# Designing a minibinder against a MarR family transcriptional regulator

The target is a MarR family transcriptional regulator from Actinomycetes; the sequence shown may be one domain of it. MarR proteins are bacterial regulators that bind DNA.

Target sequence: MSDDRLTLTERCVLLVLMAEARELTNAELHAIAGLKLDGRYRRNLNDLGLVTSTLVNRAYVHELTDRGAVRCVAELGAQRPDRSGPAGGALYAVLAGLGRYLGDSGHALAELFRPDVAGQVEAAYTHVTRGSGAPVRLAVLRERLDGLPRGDFDRALELLARRDGVHVRSEADQKTLTDADLDAAVVLGGTPRHLLTIEGAR

Starting binder, 81 residues: RSRSRRRRRRRRFIRRLLRILFRELKKRFQKQFEDFLERSGIDPNSDDPEDRNLYRQAAKYRKFRLRRYKEIFERLMEEAR

The two are predicted to dock like this:
Amino acid sequence: MSDDRLTLTERCVLLVLMAEARELTNAELHAIAGLKLDGRYRRNLNDLGLVTSTLVNRAYVHELTDRGAVRCVAELGAQRPDRSGPAGGALYAVLAGLGRYLGDSGHALAELFRPDVAGQVEAAYTHVTRGSGAPVRLAVLRERLDGLPRGDFDRALELLARRDGVHVRSEADQKTLTDADLDAAVVLGGTPRHLLTIEGAR
Amino acid sequence: RSRSRRRRRRRRFIRRLLRILFRELKKRFQKQFEDFLERSGIDPNSDDPEDRNLYRQAAKYRKFRLRRYKEIFERLMEEAR
């Protein structure tokens, strides 16, 4: 319907808002992708119910609606808009490939933009060890990442353990384990693990 | 002494306000999602695989959106400690 008439710029705004999943100002849209949503294009996306724009301190903040998110999913199979140029042609070729991949795998588009939980744990480890490669108790990492749900932390360790130079191990001297260490353990291969080591150099 | 006490009281007020704001945001997102489902006629139990996929896509977006704001609020809470 009228959704198929969106300009390339309007579609790109939807996709950036989908990826960030929070309100963004025009300054933020510009910093991320060189985009701006104002005037007739802002009114059009608002009237279609795809974006809400709220005036805060003399600047609009824009956020994707649930209808807008569904529209972004539909965009994976959409034809590129007229006059989209080579960059738009490349974009839509990639979107089509992504749409086939997500359809085959059963993943939702939003899952592509999930926080990098493995990267978050790795960054916390590197901060704690200052890059030394020393073993770190999982309880220490969980405390530094206290906003990360337990399931996400455990999944992050599963991902990290598959990398070369990353070791998730049980404490050999179990008498040194506190109640916090026991509670923080992650079961991998049927065995509770207590320590993370990431080798920094070859 | 009275400046330090006033600053602590202000920080406690800000943290309490942030918790209230996050709870209200969660309610608003849930209401928006429920309204979207009703108006769109999307049913998670539909026999149509396309309808089930649309529900799943929207539900995952809502979950990701909420997590993004939780991260933001937790950062703001830490700054207010």
């Amino acid at each position: 319907m009228s959704d198929d008439r969106l300009t390339l710029t309007e579609r790109c705004v939807l996709l950036v808002l989908m990826a960030e999943a929070r309100e963004l100002t025009n300054a933020e849209l510009h910093a991320i992708a060189g985009l701006k949503l104002d005037g007739r294009y802002r009114r059009n996306l608002n009237d279609l119910g795809l974006v809400t724009s709220t005036l805060v301190n003399r600047a609009y903040v824009h956020e994707l609606t649930d209808r807008g998110a569904v529209r972004c999913v539909a965009e994976l199979g959409a034809q590129r808009p007229d006059r989209s140029g080579p960059a738009g042609g490349a974009l839509y070729a990639v979107l089509a490939g992504l749409g086939r991949y997500l359809g085959d795998s059963g993943h939702a588009l939003a899952e592509l933009f999930r926080p990098d939980v493995a990267g978050q744990v790795e960054a916390a480890y590197t901060h704690v060890t200052r890059g030394s490669g020393a073993p770190v108790r999982l309880a220490v990492l969980r405390e530094r990442l206290d906003g990360l749900p337990r399931g996400d932390f455990d999944r992050a360790l599963e991902l990290l353990a598959r990398r070369d130079g990353v070791h998730v191990r049980s404490e050999a001297d179990q008498k040194t384990l506190t109640d916090a260490d026991l509670d923080a353990a992650v079961v991998l291969g049927g065995t509770p693990r207590h320590l993370l080591t990431i080798e920094g150099a070859r | 002494r009275s400046r330090s006490r006033r600053r602590r009281r202000r920080r406690r007020f800000i943290r309490r306000l942030l918790r209230i704001l996050f709870r209200e945001l969660k309610k608003r997102f849930q209401k928006q999602f429920e309204d979207f489902l009703e108006r769109s006629g999307i049913d998670p139990n539909s026999d149509d695989p396309e309808d089930r996929n649309l529900y799943r896509q929207a539900a995952k977006y809502r979950k990701f959106r909420l997590r993004r704001y939780k991260e933001i609020f937790e950062r703001l809470m830490e700054e207010a400690r």

No binding has been measured here: the structures and the effects of every swap are computed by a structure prediction model.

## The site

The binder lies against several target helices and the loops beside them. Its second helix does most of the work. There, binder Y61 sits among the target's M18, A21, L64 and A69, and its side chain hydrogen-bonds to the backbone of L64. Binder F64 packs on the target's A110, R114 and P115, while Q57 and K60 reach A108 and its neighbors. Around them is a ring of charge: binder R65 pairs with the target's E63, R68 with E20, K60 with E111 and R67 with D152. From the binder's first helix, F36 covers the target's D66, R67 and V70.

Each variant below is built on the baseline, meaning the best design so far. Most combine several swaps, so an outcome belongs to the whole set unless another variant separates them.

## R56I and R68F

With R to I at position 56 and R to F at position 68, this binder is predicted to grip the target far worse, so the start remains the baseline. Before the swaps, R56 hydrogen-bonds to the backbone of the target's G106, and R68 pairs with E20 while packing on A21 and R22. Afterward the model finds no settled placement for the binder. A likely factor is that phenylalanine has no positive charge to offer E20.

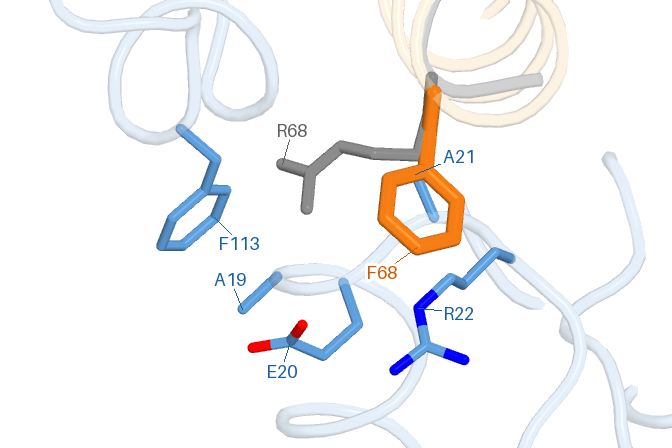
Binder R68F (old side chain gray, new one orange) near target residues A19, E20, A21, R22 and F113 (blue), with the variant laid onto the earlier pose. Throughout, dashed lines are the polar contacts of just the one model drawn; a bond that most other predictions lack is treated as absent in the text.

## N45K, R56F and E74N

Engineered into the baseline, the trio of N to K at position 45, R to F at position 56 and E to N at position 74 is predicted to tighten binding to the target. All three swaps carry forward into a new baseline. F56 gives up the arginine's hydrogen bond to G106 and packs on the target's G106, H107 and A108 instead. K45 touches nothing steadily, and N74 makes only slight contact near R144. The aromatic surface of F56 is therefore the likeliest source of the gain, though the trio is not separated.

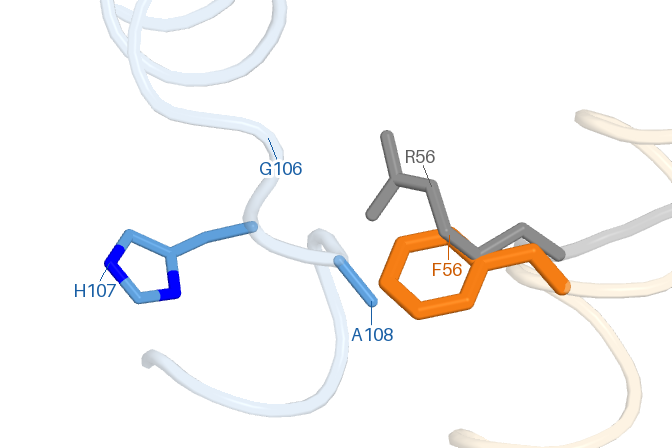
Binder R56F beside target residues G106, H107 and A108.

## Y61M, F64L and R65W

Swap in Y to M at position 61, F to L at position 64 and R to W at position 65, and the binder ends up, by prediction, a far weaker one. The baseline stands. Y61 had packed on the target's M18, A21, L64, D66 and A69, F64 on A110, E111, R114 and P115, and R65 had paired with E63. None of this survives in a pose the model trusts. Methionine is greasy enough for the Y61 pocket but has no hydroxyl to bond with L64's backbone, which may be part of the cost.

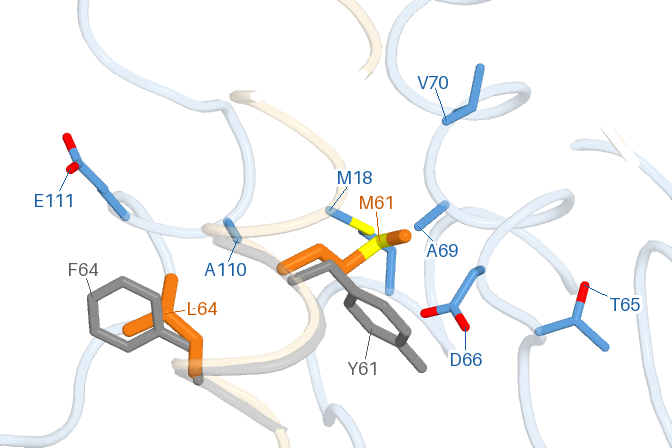
Binder Y61M and F64L, laid onto the earlier pose, near target residues M18, T65, D66, A69, V70, A110 and E111.

## Q57M, R65V and K70R

Q to M at position 57, R to V at position 65 and K to R at position 70 yield a binder that, compared to the baseline, is predicted to grip the target far less firmly. The set is dropped. Q57 had packed on the target's V73 and A108 and hydrogen-bonded to the backbone of L109. R65 had paired with E63, and K70 with D146. The variant has no reliable pose to compare. K70R keeps its charge, so the lost polar partners at 57 and 65 look like the more probable trouble.

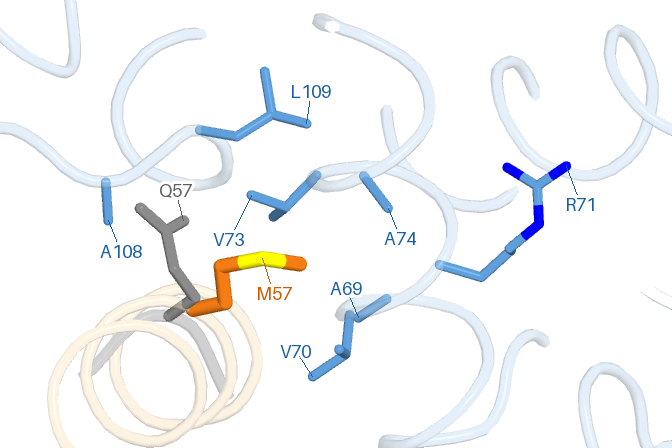
Binder Q57M, laid onto the earlier pose, near target residues A69, V70, R71, V73, A74, A108 and L109.

## Y61N and Y69Q

Predicted affinity for the target after Y to N at position 61 and Y to Q at position 69: sharply reduced. Neither swap is kept. Y61 had filled its pocket around M18, L64 and A69. Y69 had packed on the target's R22 and E63, with hydrogen bonds to E63 and to the backbone of E23. With both tyrosines gone, the model no longer places the binder with confidence. Asparagine is small and polar, probably a poor filler for a largely greasy pocket.

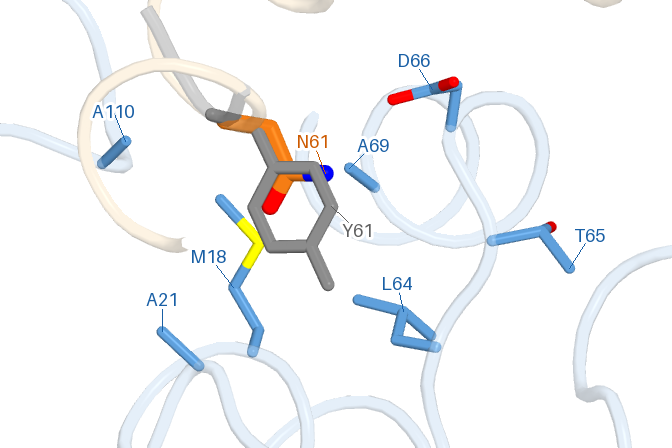
Binder Y61N, laid onto the earlier pose, near target residues M18, A21, L64, T65, D66, A69 and A110.

## A58W and E78R

Predicted binding after A to W at position 58 and E to R at position 78 is far worse than that of the baseline, which is unchanged. A58 had only grazed the target's D66 and V70, while E78 had packed on H127 and paired with R144. No dependable contacts can be read for the variant. One plausible reason is size: tryptophan is far bulkier than the alanine that sits so close to the target here.

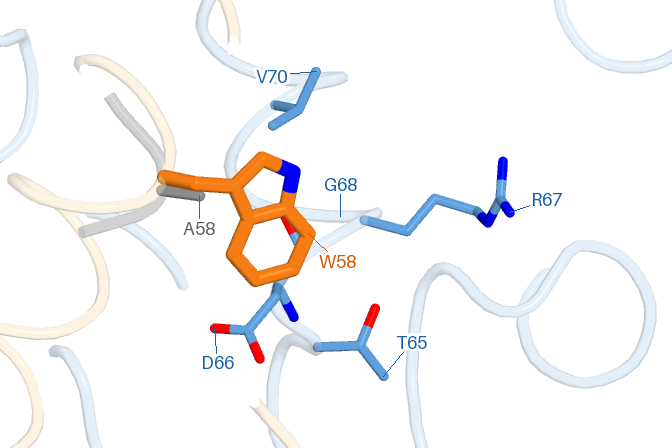
Binder A58W, laid onto the earlier pose, near target residues T65, D66, R67, G68 and V70.

## F56H, Y61A and Y69N

With F to H at position 56, Y to A at position 61 and Y to N at position 69, this binder is predicted to grip the target far worse, and the baseline holds. The swaps touch three aromatic contacts at once: F56 on the target's G106, H107 and A108, Y61 in its pocket, and Y69 against R22 and E63. The model settles on no binding arrangement. Alanine removes nearly the whole Y61 side chain, which probably leaves its pocket underfilled.

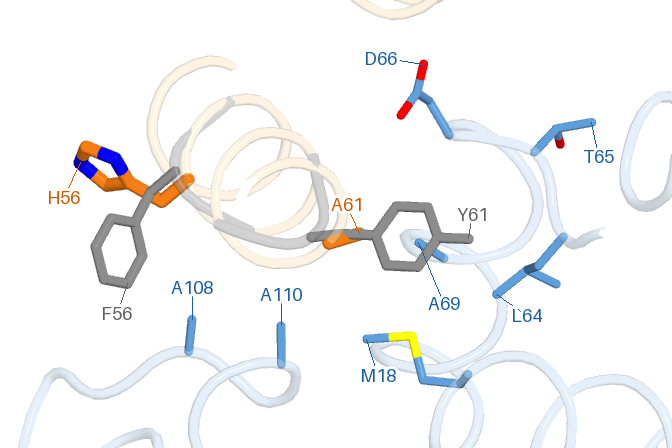
Binder Y61A and F56H, laid onto the earlier pose, near target residues M18, L64, T65, D66, A69, A108 and A110.

## Q32N, F36W and Y61S

Engineered into the baseline, Q to N at position 32, F to W at position 36 and Y to S at position 61 are predicted to loosen binding to the target severely. They are not carried forward. Q32 had made only light contact with the target's D66, whereas F36 had packed on D66, R67 and V70, and Y61 had filled its pocket. The new contacts cannot be read with any confidence. Serine keeps a hydroxyl but loses the ring, so a hydroxyl alone is probably not enough at 61.

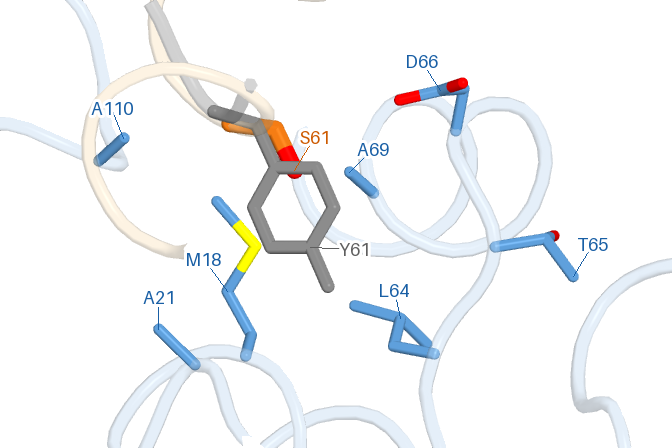
Binder Y61S, laid onto the earlier pose, near target residues M18, A21, L64, T65, D66, A69 and A110.

## F56T, R65F and E78R

Swap in F to T at position 56, R to F at position 65 and E to R at position 78, and the binder ends up, by prediction, far weaker. The baseline is kept. F56 had packed on the target's G106, H107 and A108, R65 had paired with E63, and E78 with R144. The variant has no trustworthy pose. Charge may explain much of this: F65 cannot pair with E63, and R78 would bring a positive charge toward the positive R144.

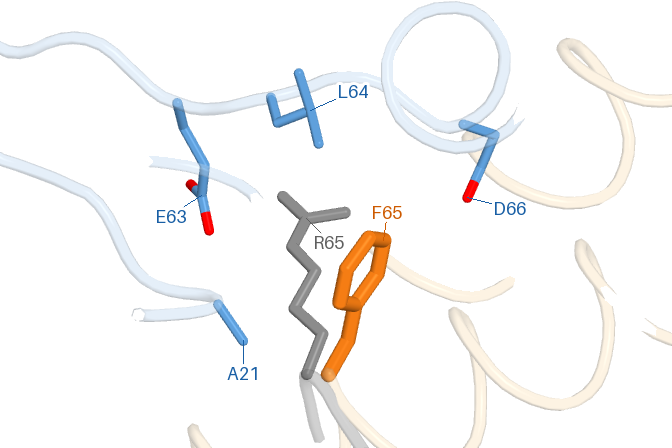
Binder R65F, laid onto the earlier pose, near target residues A21, E63, L64 and D66.

## F36L and R67Y

F to L at position 36 and R to Y at position 67 yield a binder that, compared to the baseline, is predicted to grip the target less firmly. The pair is set aside. This time the pose is clear. L36 still packs on the target's D66 and R67 but loses V70. Y67 trades the salt bridge with D152 for a hydrogen bond to it, and packs on P115 and P149. Elsewhere, binder K70 loses its salt bridge with D146. The smaller, ringless leucine may cover the site less well.

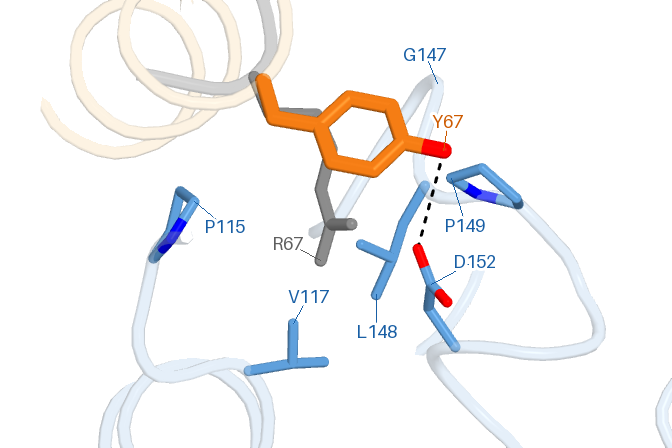
Binder R67Y near target residues P115, V117, G147, L148, P149 and D152.

## F56D and Y61N

Predicted affinity for the target after F to D at position 56 and Y to N at position 61: sharply reduced. The baseline does not change. F56 had lain on the target's G106, H107 and A108, and Y61 in the pocket around M18, L64 and A69. Neither contact can be traced in the variant, which lacks a firm pose. Both replacements are small and polar, and so probably poor substitutes for aromatic rings.

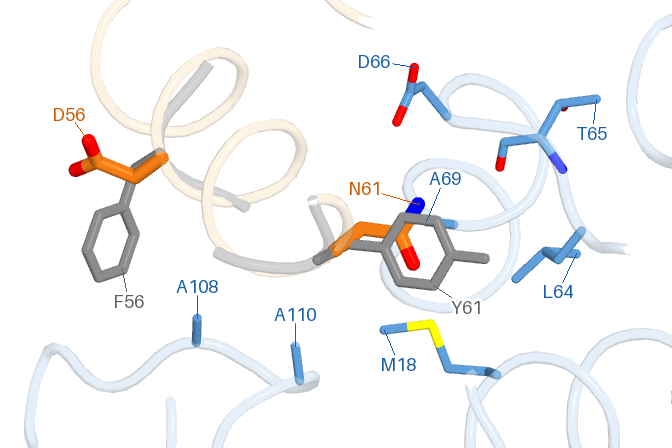
Binder Y61N and F56D, laid onto the earlier pose, near target residues M18, L64, T65, D66, A69, A108 and A110.

## S40Q and R67T

Predicted binding after S to Q at position 40 and R to T at position 67 is on par with that of the baseline, which is retained. Q40 adds only a light touch on the target's R67. T67 gives up the salt bridge with D152 and packs on P115. Binder F64 meanwhile shifts toward the target's A19, A21 and F113, which may offset the lost charge pair.

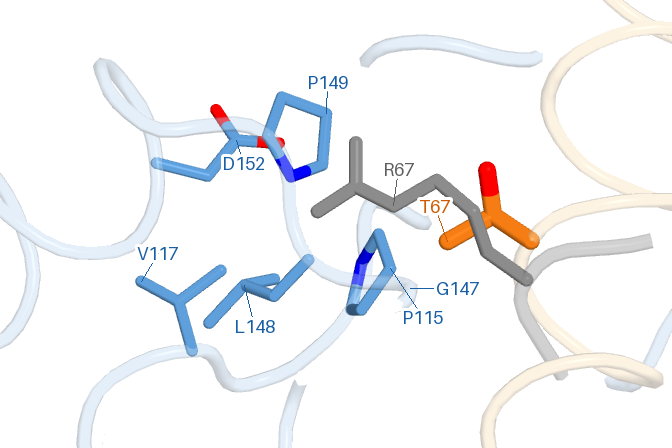
Binder R67T near target residues P115, V117, G147, L148, P149 and D152.

## R67N, Y69H and R81D

With R to N at position 67, Y to H at position 69 and R to D at position 81, this binder is predicted to grip the target about the same. The baseline remains in place. N67 makes no steady contact, so the salt bridge with the target's D152 is gone again. H69 still packs on R22 and hydrogen-bonds to E63, but loses the bond to E23's backbone. D81 removes a positive charge near R144 without a visible new contact. Histidine is also an aromatic ring that can hydrogen-bond, which may be why it passes at 69.

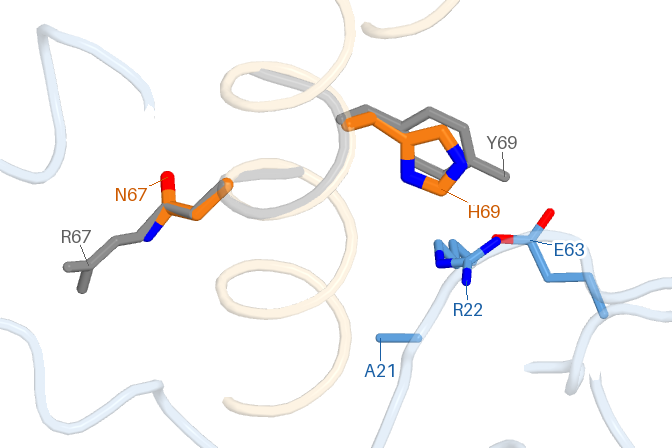
Binder Y69H and R67N, with the old binder laid onto the new pose, near target residues A21, R22 and E63.

## F36R and R68Y

Engineered into the baseline, F to R at position 36 and R to Y at position 68 are predicted to loosen binding to the target severely. Neither is adopted. F36 had packed on the target's D66, R67 and V70, and R68 on A21 and R22. The model offers no pose firm enough to interpret. R36 would bring a positive charge close to the target's own R67, a probable source of repulsion.

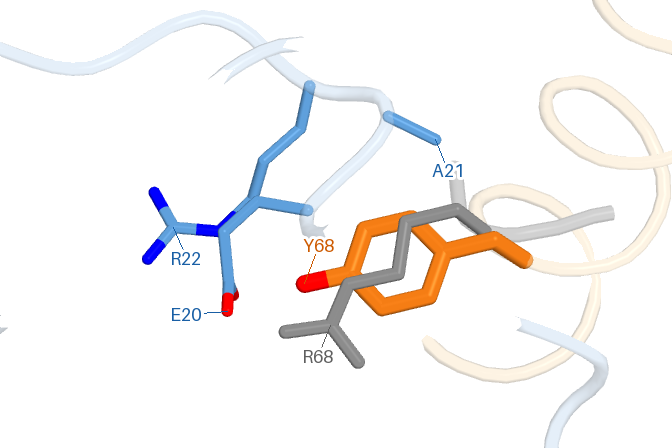
Binder R68Y, laid onto the earlier pose, near target residues E20, A21 and R22.

## F56M, I72Y and R81A

Swap in F to M at position 56, I to Y at position 72 and R to A at position 81, and the binder ends up, by prediction, a weaker one. The baseline stays. M56 keeps contact with the target's H107 and A108 but loses G106. Y72 and A81 make no steady contacts, and binder K70 loses its salt bridge with D146. Methionine is greasy but has no flat ring, a possible reason it does less here than phenylalanine.

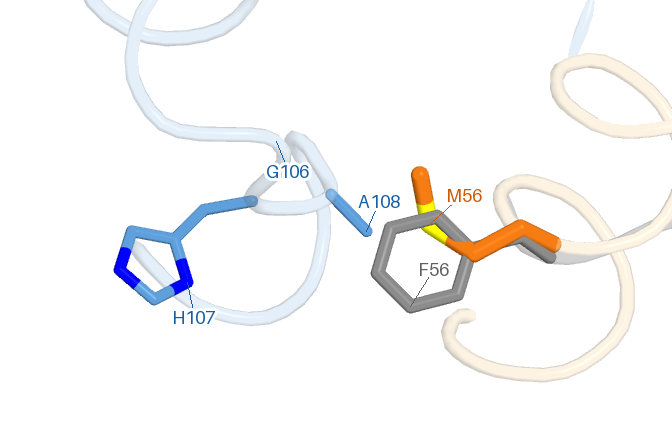
Binder F56M beside target residues G106, H107 and A108.

## A58V and Y69I

A to V at position 58 and Y to I at position 69 yield a binder that, compared to the baseline, is predicted to grip the target far less firmly. Both are left out. V58 packs on the target's D66, and binder R62 gains a salt bridge with D66. I69, however, loses every steady contact, including the hydrogen bonds to E63 and E23's backbone. Isoleucine's side chain cannot hydrogen-bond, which probably matters beside this polar stretch.

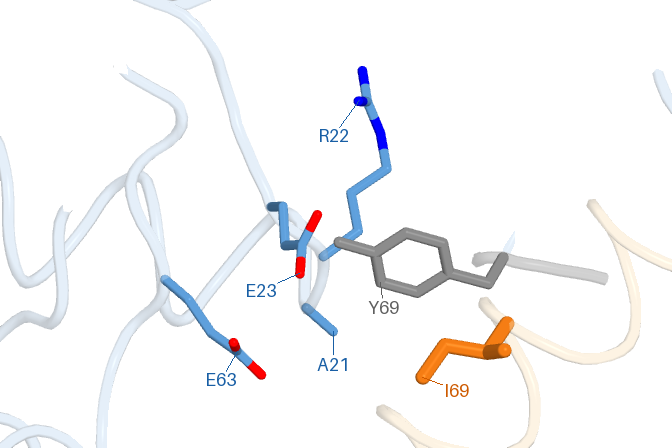
Binder Y69I near target residues A21, R22, E23 and E63.

## K60L and E71K

Predicted affinity for the target after K to L at position 60 and E to K at position 71: sharply reduced. The baseline is not altered. K60 had packed on the target's A108 and paired with E111, while E71 had hydrogen-bonded to Q120. The model cannot settle the variant against the target. Leucine carries no charge to answer E111, a likely part of the loss.

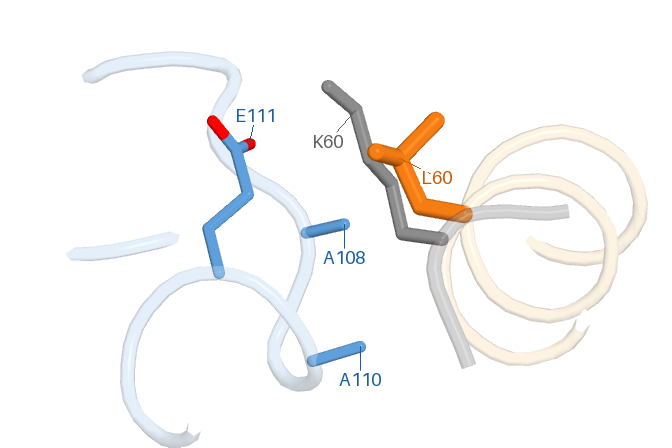
Binder K60L near target residues A108, A110 and E111.

## D51I and E78L

Predicted binding after D to I at position 51 and E to L at position 78 is better than that of the baseline, so both swaps are carried forward. I51, like D51, has no steady contact. L78 gives up the salt bridge with the target's R144 but packs on A124, H127 and R144, and its backbone hydrogen-bonds to H127. Binder F64 turns toward A19, A21 and F113. Added greasy contact at 78 is the likeliest help, though I51 could contribute in ways the contacts don't show.

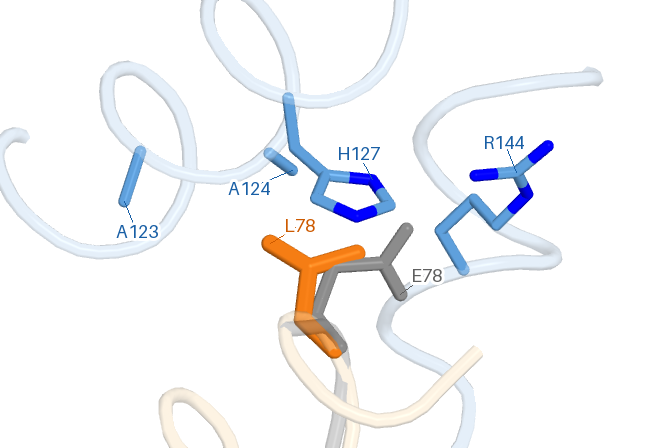
Binder E78L, with the old binder laid onto the new pose, near target residues A123, A124, H127 and R144.

## The best design

The last baseline is the best design overall, predicted to bind better than the start. It carries N45K, D51I, R56F, E74N and E78L.

Final binder: RSRSRRRRRRRRFIRRLLRILFRELKKRFQKQFEDFLERSGIDPKSDDPEIRNLYFQAAKYRKFRLRRYKEIFNRLMLEAR

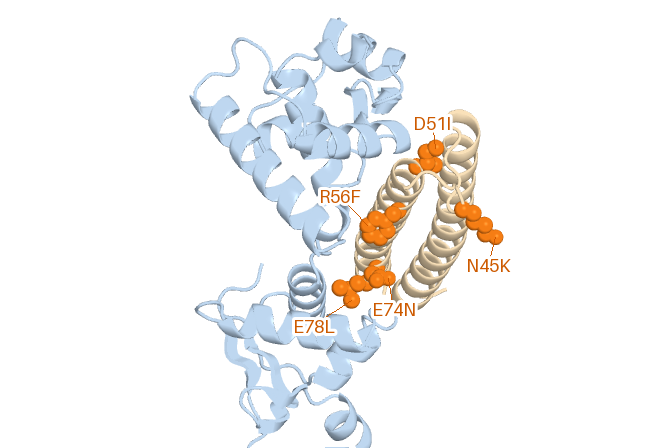
The whole complex, target pale blue and binder pale orange, with the side chains that differ from the start as orange spheres.

## What this target wants from a binder

The predictions favor an aromatic core on the binder's second helix. At 61, keep tyrosine: methionine, asparagine, alanine and serine all appear in much weaker predicted designs, though never alone. At 56, phenylalanine is favored over the original arginine, and every other replacement tried there sits in a variant that falls behind. At 36, phenylalanine also looks best, with leucine, tryptophan and arginine all in weaker company.

Around that core, the predictions favor matched charge and hydrogen bonding. Keep arginine at 65 facing the target's E63, arginine at 68 near E20, and lysine at 60 facing E111. Position 69 wants a ring that can hydrogen-bond: tyrosine serves, and histidine seems tolerated. Position 67 is more forgiving, since threonine and asparagine both hold predicted binding level despite losing the salt bridge with D152.

At 78, leucine is favored beside the target's A124 and H127. Avoid arginine there, where it would face R144, and be wary of bulk at 58. Because most swaps are tested in groups, these are leanings to check one at a time, and then at the bench.